User: A glutamate on a helix of the target, a DUF3793 family protein from Bacillota, faces the first and third heavy-chain loops of an antibody Fv.

Target: MSREIWEIMRKLRGDEIELQIAFQCAPLITGLKESNLLNIKKQDYQRMKDIFKESELTIYPLGIHAGKITVFLYHRERLEKFFSGESVLALLHEIGYIDTDLKQVLLVFRTHYQQYLKEKKVFPHEMGLLLGYPPEDVKGFIHNQGKNYLYSGYWKVYDRPHEKIRLFQKYEHSREKLIQLLSYGMRIEEIIAICSNTEIWQLVDCDCQYAS

Starting Fv: VH: QVQLTESGPGLVAPSQSLSITCTVSGFSLSRYSIHWVRQPPGKGLEWLVVIFGNDNTAYNSALKSRLSISKDNSKSQVFLKMNSLQTDDTAMYYCARGMNLDYWGQGTTLTVSS VL: DIELTQSPATLSVTPGDSVSLSCRASQSISNFLHWYQQKSHESPRLLIKYATTRESGIPSRFSGSGSGTDFTLSINSVETEDFGMYFCQQGYSVVLTFGGGTKLEIK

Folding the sequences together gives this model.
């Protein structure tokens, strides 16, 4: 993240939830990713619902813990398409899913996630697939117990690291741009609207240096 | 449904001041930016000014000394003021929504003539 | 300010022809370039956003391409309703600018 963007973030006095959404969900909002997990203050939940009300993104609450709600925010059609992929289906079956329909997987995942938060015993490996991580990297994580990765960025990479590094640079560029738009005075609803139905960042020639 | 409607005086004498109102419906001015754009007869589009959801503004640098923008969120109205009018300020004046200008009003004509 | 230069100024075509309209920016604007149609006595209408994405309700004969400084609006098989003015606009800067326009007219 550039020094200019860091200075902007430090000086922003806007709605804290809007800054959190822009910072954490920029790849999702700009169409580079299909989903995101977000841990928000319980009091911000209604505001978050209002923010995404007219968008193509769906909020799925996972649970409440210590005054915060964890939500799963996703693009339904894109995530369903991802879940129809042969490699994703094969890995879901290896994890133990019989019904691989997205709604059913989310229902079961919510239970697994809540149990994991409470007991810290069984990590819900379907989380990586729900977050849209490449199935080869999710499989690599499971088989290597999170070790021996080739690169670590937004997730631990086990295959084709150069391709994923370029994607991670696009994620960083999308984050910086959304923070800049907030600094102009735009509200997050307008930012989401202008990104709607757009593959804006997949076509951008990113000359971003690997950040210091 | 999103709608924008401009209203203004129509005819104004040179050196006077202009005040034009954009009334919006179907969205909140506290959440969306509004832009003013003008078009002289037979000519192209000239962007004038924006007011953002948080009340920040940005102006066309060539015109900023004569322009001001304000709004009243509770009335769903945006106000454009322009001082020291001249005949070359004669144009259709539009308001439009958002940075990609996805919704436009029908426009209001300003004629600056003695 | 970022200048946008549209060419040609006028295109005279027969319905059924395919055409390309050019917009060139004075500096890179990535893909933050939008295209508008304006028919006589009407407000501008958004056609293409972010260089390539068709706005909802816009016919598939309209398409956009380009990034950086060079952008093209293409109309495949022009229909009689397509005649009018076409403008490009950059949203890269907080200070927006428009191109000078291209008039599409019947030959």
């Amino acid at each position: 993240m550039s020094r200019e963007i860091w200075e902007i973030m430090r000086k922003l006095r806007g709605d804290e939830i809007e800054l959190q959404i822009a910072f954490q969900c920029a790849p999702l909002i700009t169409g580079l990713k299909e989903s995101n997990l977000l841990n928000i203050k319980k009091q911000d939940y209604q505001r978050m619902k209002d923010i995404f009300k007219e968008s193509e993104l769906t909020i799925y609450p996972l649970g409440i813990h210590a005054g915060k709600i964890t939500v799963f925010l996703y693009h339904r059609e894109r995530l369903e398409k991802f879940f129809s992929g042969e490699s994703v289906l094969a890995l879901l079956h290896e994890i133990g899913y019989i019904d691989t329909d997205l709604k059913q997987v989310l229902l079961v995942f919510r239970t697994h996630y809540q149990q994991y938060l409470k007991e810290k015993k069984v990590f819900p490996h379907e989380m990586g697939l729900l977050l849209g991580y490449p199935p080869e990297d999710v499989k690599g994580f499971i088989h290597n117990q999170g070790k021996n990765y080739l690169y670590s960025g937004y997730w631990k990479v086990y295959d084709r690291p150069h391709e994923k590094i370029r994607l991670f640079q696009k994620y960083e560029h999308s984050r910086e741009k959304l923070i800049q738009l907030l600094s102009y005075g735009m509200r997050i609803e307008e930012i989401i609207a202008i990104c709607s139905n757009t593959e804006i960042w997949q076509l951008v020639d990113c000359d971003c240096q690997y950040a210091s | 449904q999103v709608q924008l409607t401009e209203s203004g005086p129509g005819l104004v004498a040179p050196s006077q001041s202009l005040s034009i109102t954009c009334t919006v419906s179907g969205f909140s001015l506290s959440r969306y930016s509004i832009h003013w754009v003008r078009q002289p007869p037979g000519k192209g589009l000239e962007w004038l000014v924006v007011i953002f959801g948080n009340d920040n503004t940005a102006y066309n640098s060539a015109l900023k000394s004569r322009l001001s923008i304000s709004k009243d969120n509770s009335k769903s109205q945006v106000f454009l003021k322009m001082n020291s009018l001249q005949t070359d300020d004669t144009a259709m004046y539009y308001c439009a929504r958002g940075m990609n200008l996805d919704y436009w009003g029908q426009g209001t004509t300003l004629t600056v003539s003695s | 300010d970022i200048e946008l230069t549209q060419s040609p100024a006028t295109l005279s075509v027969t319905p059924g022809d395919s055409v390309s309209l050019s917009c060139r920016a004075s500096q890179s604007i990535s893909n933050f370039l939008h295209w508008y149609q304006q028919k006589s006595h009407e407000s501008p209408r958004l056609l293409i956003k972010y260089a390539t994405t068709r706005e909802s309700g816009i016919p598939s004969r309209f398409s956009g391409s380009g990034s950086g400084t060079d952008f093209t609006l293409s109309i495949n098989s022009v229909e009689t309703e397509d005649f009018g003015m076409y403008f490009c606009q950059q949203g890269y800067s907080v200070v927006l600018t428009f191109g000078g326009g291209t008039k599409l007219e019947i030959k």

How should I read the comparisons?

Advisor: Every structure and change in binding here is computed, not measured. Each step is compared with the incumbent, the best design so far. Numbering is sequential along each chain, and residues without a heavy-chain or light-chain label belong to the target, like that glutamate, Glu190.

User: Heavy-chain Ser30Ala changes a residue whose backbone bonds to Arg187. Light-chain Phe32His replaces a ring against Lys177 and Trp201, and light-chain Thr53Ile alters a residue grazing Thr198. Does predicted binding drop?

Advisor: Yes, steeply, and no reliable pose emerges. Histidine may be too polar for that spot, but the substitutions cannot be separated.

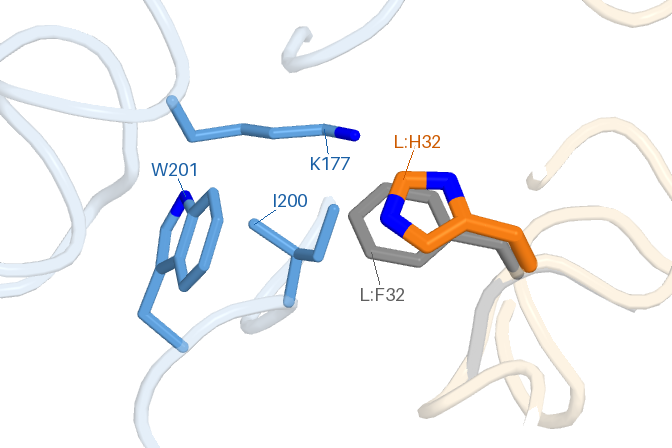
Light-chain Phe32His is overlaid on the earlier pose near Lys177 and Trp201, with the old side chain gray, the new orange and the target blue. These views use one predicted model apiece and draw its polar contacts as dashes; a bond that most other predictions lack is treated as absent in the text.

User: Heavy-chain Asn54 lies against Gly185, bonded backbone to backbone. Assess whether heavy-chain Asn54Ile with light-chain Phe32Trp damages binding.

Advisor: It does; predicted binding suffers badly. The placement is uncertain, though branched isoleucine might strain the loop, or tryptophan crowd Trp201.

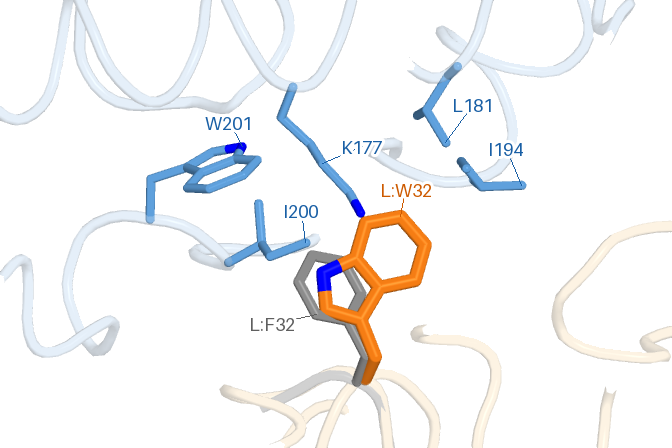
Light-chain Phe32Trp is overlaid on the earlier pose near Lys177 and Trp201.

User: Heavy-chain Arg31 forms salt bridges with Glu18 and Glu189, and light-chain Tyr50 rests on Ile194 and Ile200. Would heavy-chain Arg31Glu with light-chain Tyr50Phe bind less well?

Advisor: Yes, far less well in the prediction, with no dependable pose. Reversing the charge plausibly repels both glutamates, although the missing hydroxyl could also matter.

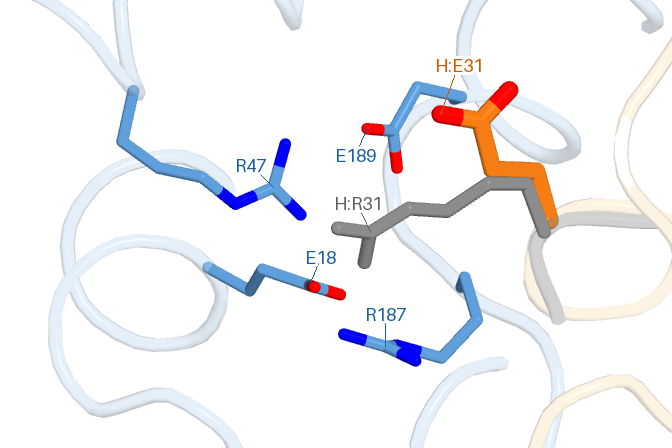
Heavy-chain Arg31Glu is overlaid on the earlier pose near Glu18 and Glu189.

User: What happens with heavy-chain Asn100Leu and light-chain Thr52Ala and Val94Met? The old residues respectively graze Ile194, touch Leu203 and touch Tyr184.

Advisor: Predicted binding improves, and this becomes the incumbent. Heavy-chain Leu100 nestles against Ile194. Light-chain Met94 stays on Tyr184, light-chain Ala52 lets go of Leu203, and light-chain Thr53 gains a hydrogen bond to Thr198. Better hydrophobic matching may explain it, though no single substitution can take the credit.

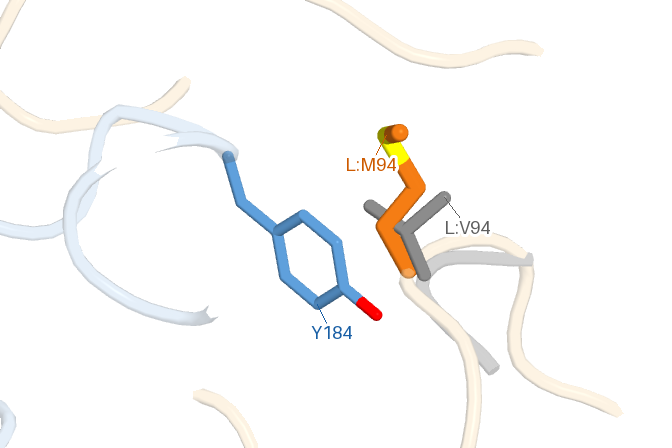
Light-chain Val94Met is shown beside Tyr184.

User: Judge heavy-chain Asn54Asp and Gly98Asp with light-chain Ser30Asn. The first site bonds to Gly185; the others brush Glu190 and Val204. Does binding fall?

Advisor: Yes, it is predicted to fall sharply, leaving no trustworthy pose. An aspartate beside Glu190 could bring like charges together.

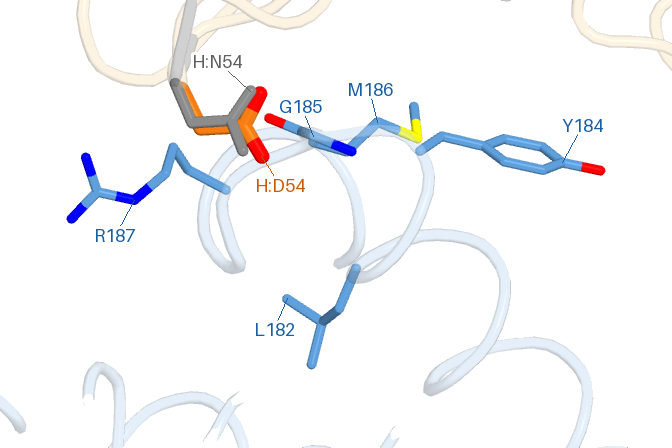
Heavy-chain Asn54Asp is overlaid on the earlier pose near Gly185 and Arg187.

User: Assess whether heavy-chain Arg31Pro with light-chain Ser30Thr and Phe32Met does harm. These sites hold the salt bridges, brush Val204, and touch Lys177 and Trp201, respectively.

Advisor: It does; modelled binding weakens. Proline still touches Arg187 and Glu189 but forms no salt bridge, and heavy-chain Ser30 loses its bond to Arg187. Light-chain Thr30 reaches Val204, while light-chain Met32 finds no lasting partner. The lost charge and ring probably outweigh the gain.

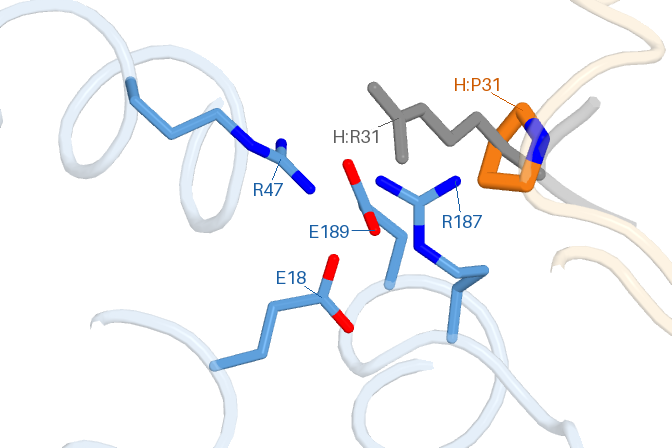
Heavy-chain Arg31Pro is shown with Glu18, Arg187 and Glu189.

User: Would heavy-chain Arg31Lys and Gly98Ser, at the salt-bridging site and the one skimming Glu190, bind less well?

Advisor: No, the pair is predicted to bind better and becomes the incumbent. Lysine keeps the bridge to Glu189 but not Glu18, serine settles against Glu190, and heavy-chain Tyr32 moves from Glu189 to Ala193. One bridge apparently suffices, and serine may fill a small gap.

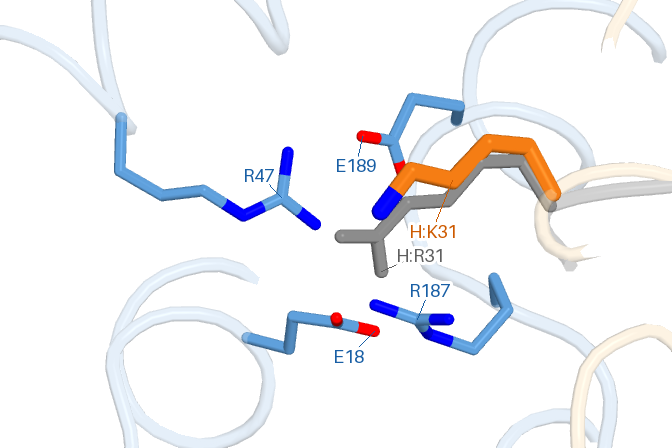
Heavy-chain Arg31Lys is shown with Glu18 and Glu189.

User: Heavy-chain Phe52 covers Tyr184, Gly185 and Met186. Heavy-chain Ser98 touches Glu190, while heavy-chain Met99 touches Met186 and bonds to Glu190 through its backbone. What happens with heavy-chain Phe52Asn, Ser98His and Met99Leu?

Advisor: Binding probably deteriorates greatly, and the pose is unresolved. Losing the ring or crowding Glu190 could be responsible.

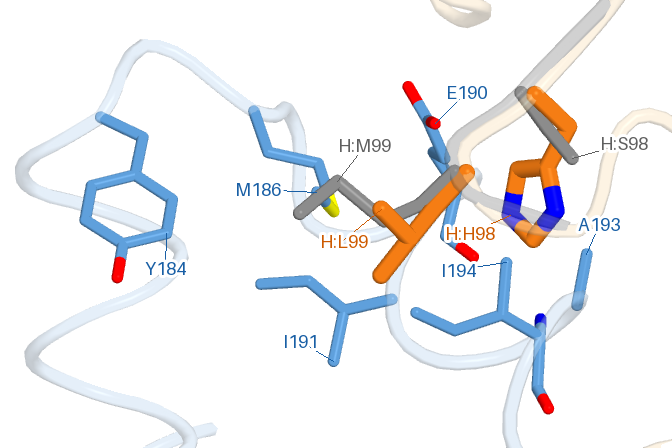
Heavy-chain Met99Leu and Ser98His are overlaid on the earlier pose near Met186 and Glu190.

User: Judge heavy-chain Lys31Phe and Leu100Asp with light-chain Tyr50Ile. The lysine pairs with Glu189, the leucine touches Ile194, and the tyrosine bonds to Ile194's backbone while contacting Thr198 and Ile200. Does binding drop?

Advisor: Yes, heavily in the model, without a credible pose. Removing a salt bridge and placing charge against Ile194 both look costly.

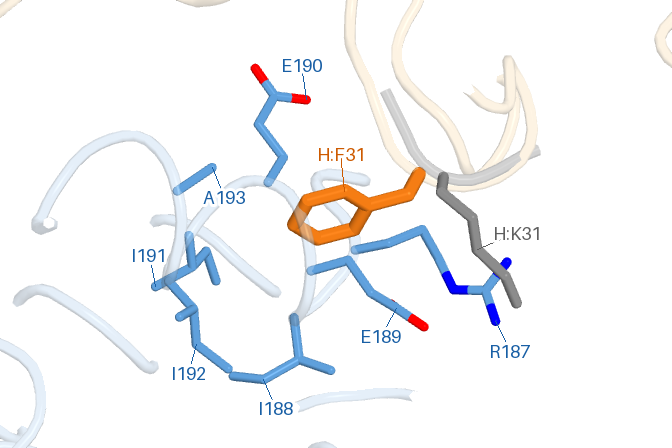
Heavy-chain Lys31Phe is overlaid on the earlier pose near Arg187 and Glu189.

User: Assess whether heavy-chain Lys31Arg, Gly53Ser and Ser98Arg hurt. The current residues meet Glu189, skim Gly185 and Arg187, and touch Glu190, respectively.

Advisor: They do; predicted binding suffers severely, with no clear placement. Earlier incumbents carry heavy-chain Arg31, so crowding at the other two sites seems likelier.

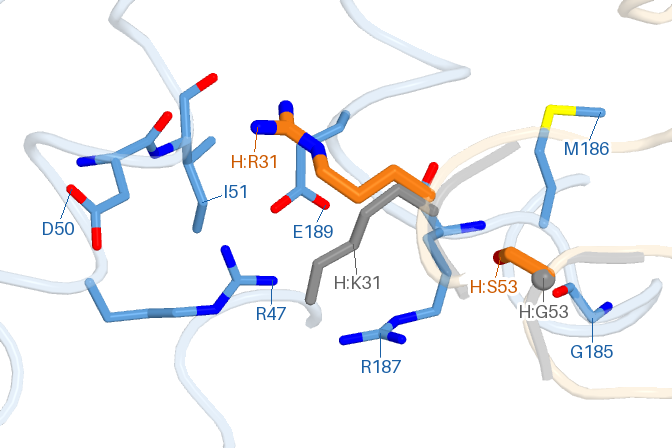
Heavy-chain Lys31Arg and Gly53Ser are overlaid on the earlier pose near Gly185, Arg187 and Glu189.

User: Would heavy-chain Phe52Gly and Met99Leu, both at sites on Met186, bind less well together with light-chain Phe32Asp, which replaces the ring on Lys177?

Advisor: Yes, much less well by prediction. The Fv docks differently, with heavy-chain Leu99 at Ile98 and Asp99, and light-chain Asp32 has no stable contact. Removing both rings probably unseats it.

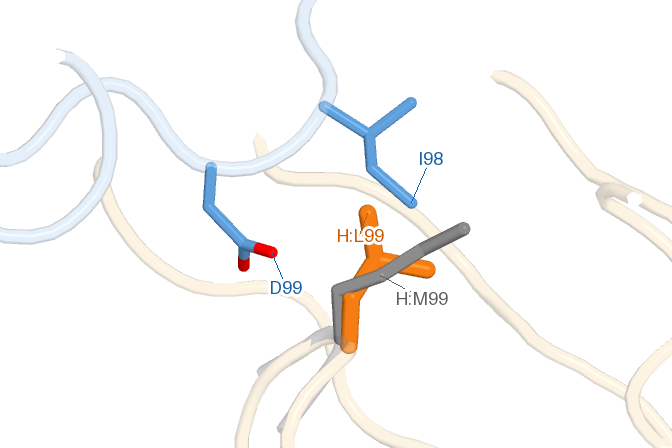
Heavy-chain Met99Leu is shown near Ile98 and Asp99, with the old binder laid onto the new pose.

User: What happens if heavy-chain Phe52Gly and Met99Leu instead accompany heavy-chain Asn54Ser, at the site bonded to Gly185?

Advisor: Binding probably deteriorates markedly. The pose shifts, with serine bonding to Gly185 and leucine keeping Met186 and Glu190. Glycine holds nothing, suggesting the missing ring contributes.

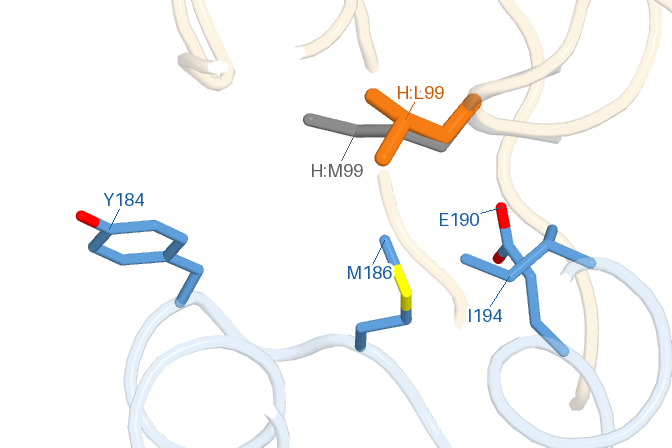
Heavy-chain Met99Leu is shown with Met186 and Glu190.

User: Judge heavy-chain Phe52Tyr and Met99Ser, again replacing the residues on Met186. Does binding decline?

Advisor: Yes, the computed decline is large, and no convincing pose appears. Both add hydroxyls near a hydrophobic patch, which may not accept them.

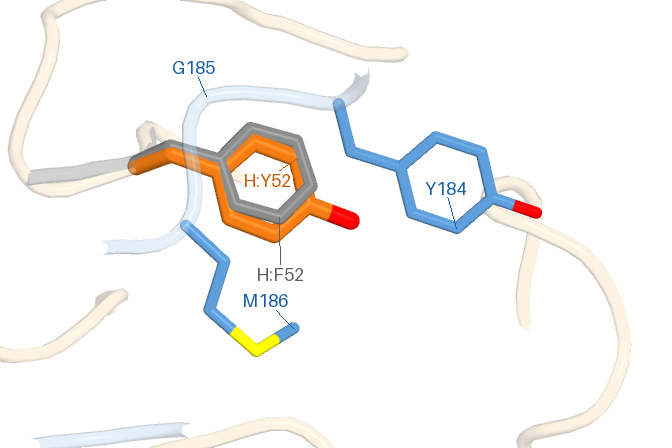
Heavy-chain Phe52Tyr is overlaid on the earlier pose near Tyr184, Gly185 and Met186.

User: Assess whether heavy-chain Lys31Arg, facing Glu189, with light-chain Tyr50Pro, at the site on Ile194, Thr198 and Ile200, damages binding.

Advisor: It does, greatly, according to the prediction. Arginine restores the Glu18 bridge, but proline loses the tyrosine's contacts. That loss is the likelier cause, even though light-chain Ala51 now touches Ile200.

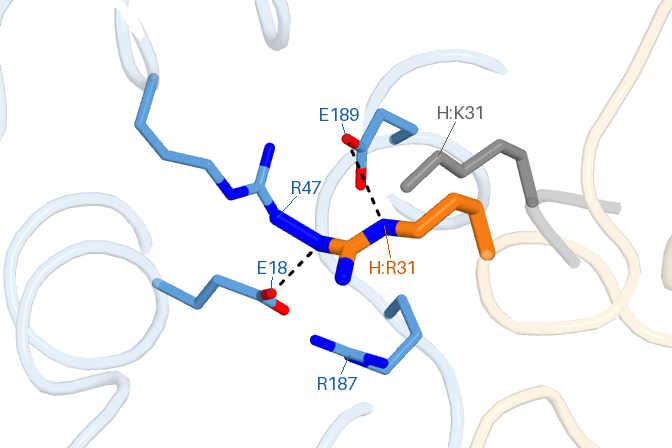
Heavy-chain Lys31Arg is shown with Glu18 and Glu189.

User: Would heavy-chain Asn54Ser and Met99Leu with light-chain Met94Leu bind less well? The old residues contact Gly185, Met186 and Tyr184, respectively.

Advisor: Yes, predicted binding is far weaker. Each replacement keeps its partners, so local contacts explain little. The pose does shift, taking heavy-chain Asn56 off Tyr184's side and light-chain Tyr50 off Thr198.

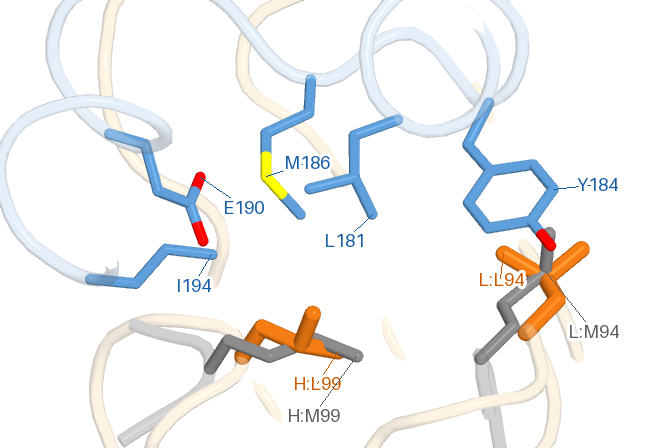
Heavy-chain Met99Leu and light-chain Met94Leu are shown with Tyr184 and Met186.

User: What happens with heavy-chain Ser30Ile and Gly53Asn, at sites beside Arg187, plus light-chain Thr53Val, replacing a residue hydrogen-bonded to Thr198?

Advisor: Binding probably deteriorates sharply, and the placement is unreliable. Valine lacks threonine's hydroxyl, and the larger heavy-chain residues may fit poorly.

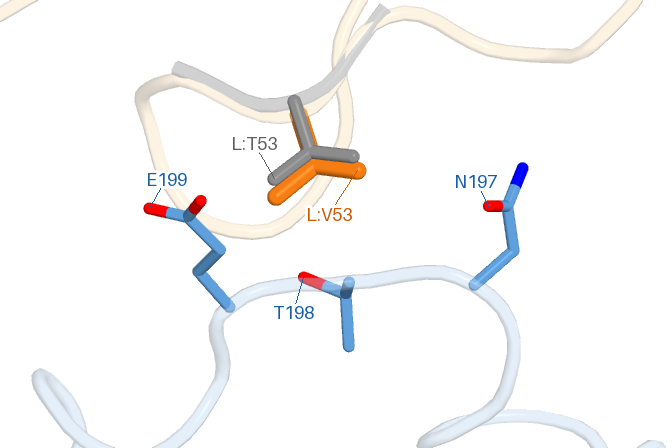
Light-chain Thr53Val is overlaid on the earlier pose near Asn197, Thr198 and Glu199.

User: Judge heavy-chain Met99Leu, on Met186 and Glu190, with light-chain Ser30Arg and Asn31Gly, whose old residues only skim Gln202 and Leu203. Does binding drop?

Advisor: No, predicted binding holds about steady, so the incumbent stays. In a shifted pose, leucine also reaches Ile194 and arginine bonds to Asp205's backbone, while the Glu189 bridge and the ring contact with Lys177 disappear. Gains may offset losses, and leucine alone seems unlikely to explain the earlier drops.

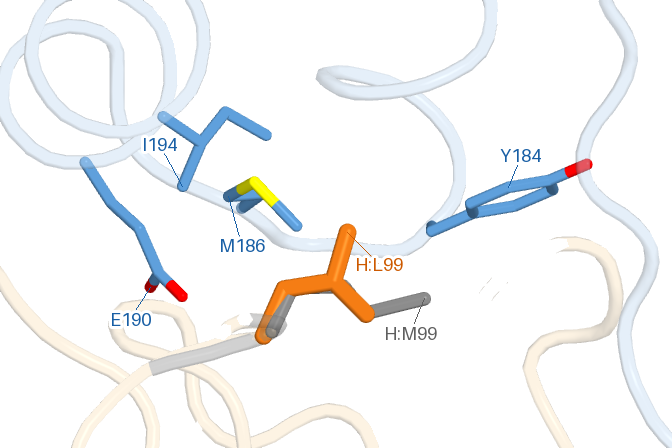
Heavy-chain Met99Leu is shown with Met186, Glu190 and Ile194.

User: Which design comes out best, and what does this target want?

Advisor: The best carries heavy-chain Arg31Lys, Gly98Ser and Asn100Leu with light-chain Thr52Ala and Val94Met. It is predicted to bind far better than the start, with a confidently modelled interface.

Final Fv: VH: QVQLTESGPGLVAPSQSLSITCTVSGFSLSKYSIHWVRQPPGKGLEWLVVIFGNDNTAYNSALKSRLSISKDNSKSQVFLKMNSLQTDDTAMYYCARSMLLDYWGQGTTLTVSS VL: DIELTQSPATLSVTPGDSVSLSCRASQSISNFLHWYQQKSHESPRLLIKYAATRESGIPSRFSGSGSGTDFTLSINSVETEDFGMYFCQQGYSMVLTFGGGTKLEIK

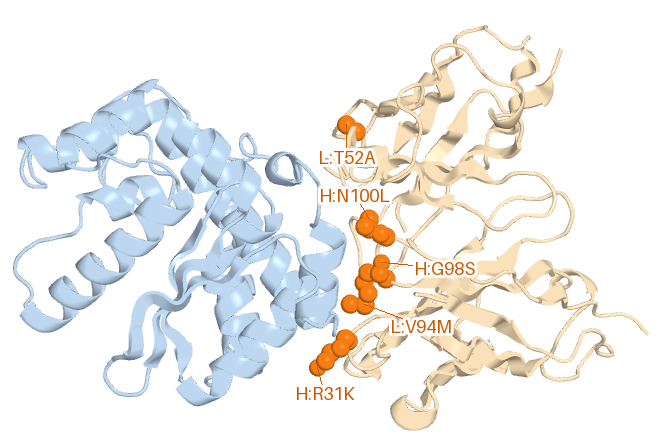
The final complex shows the target in pale blue, the binder in pale orange and the substituted side chains as orange spheres.

Substitutions come in groups, so individual preferences are inferences. The predictions favor hydrogen bonds to Glu190 from heavy-chain Ser33 and the backbone of heavy-chain Met99, with small heavy-chain Ser98 alongside and positively charged heavy-chain Lys31 facing Glu189.

Along Tyr184 to Met186, they favor the ring of heavy-chain Phe52, the hydrogen bonds of heavy-chain Asn54 and Asn56, and hydrophobic heavy-chain Met99 and light-chain Met94. Ile194 suits heavy-chain Leu100 and light-chain Tyr50, Thr198 suits the hydroxyl of light-chain Thr53, and Lys177 suits light-chain Phe32.

They disfavor removing those aromatic rings, putting acids near Glu189, Glu190 or Ile194, and enlarging heavy-chain Gly53 or Ser98.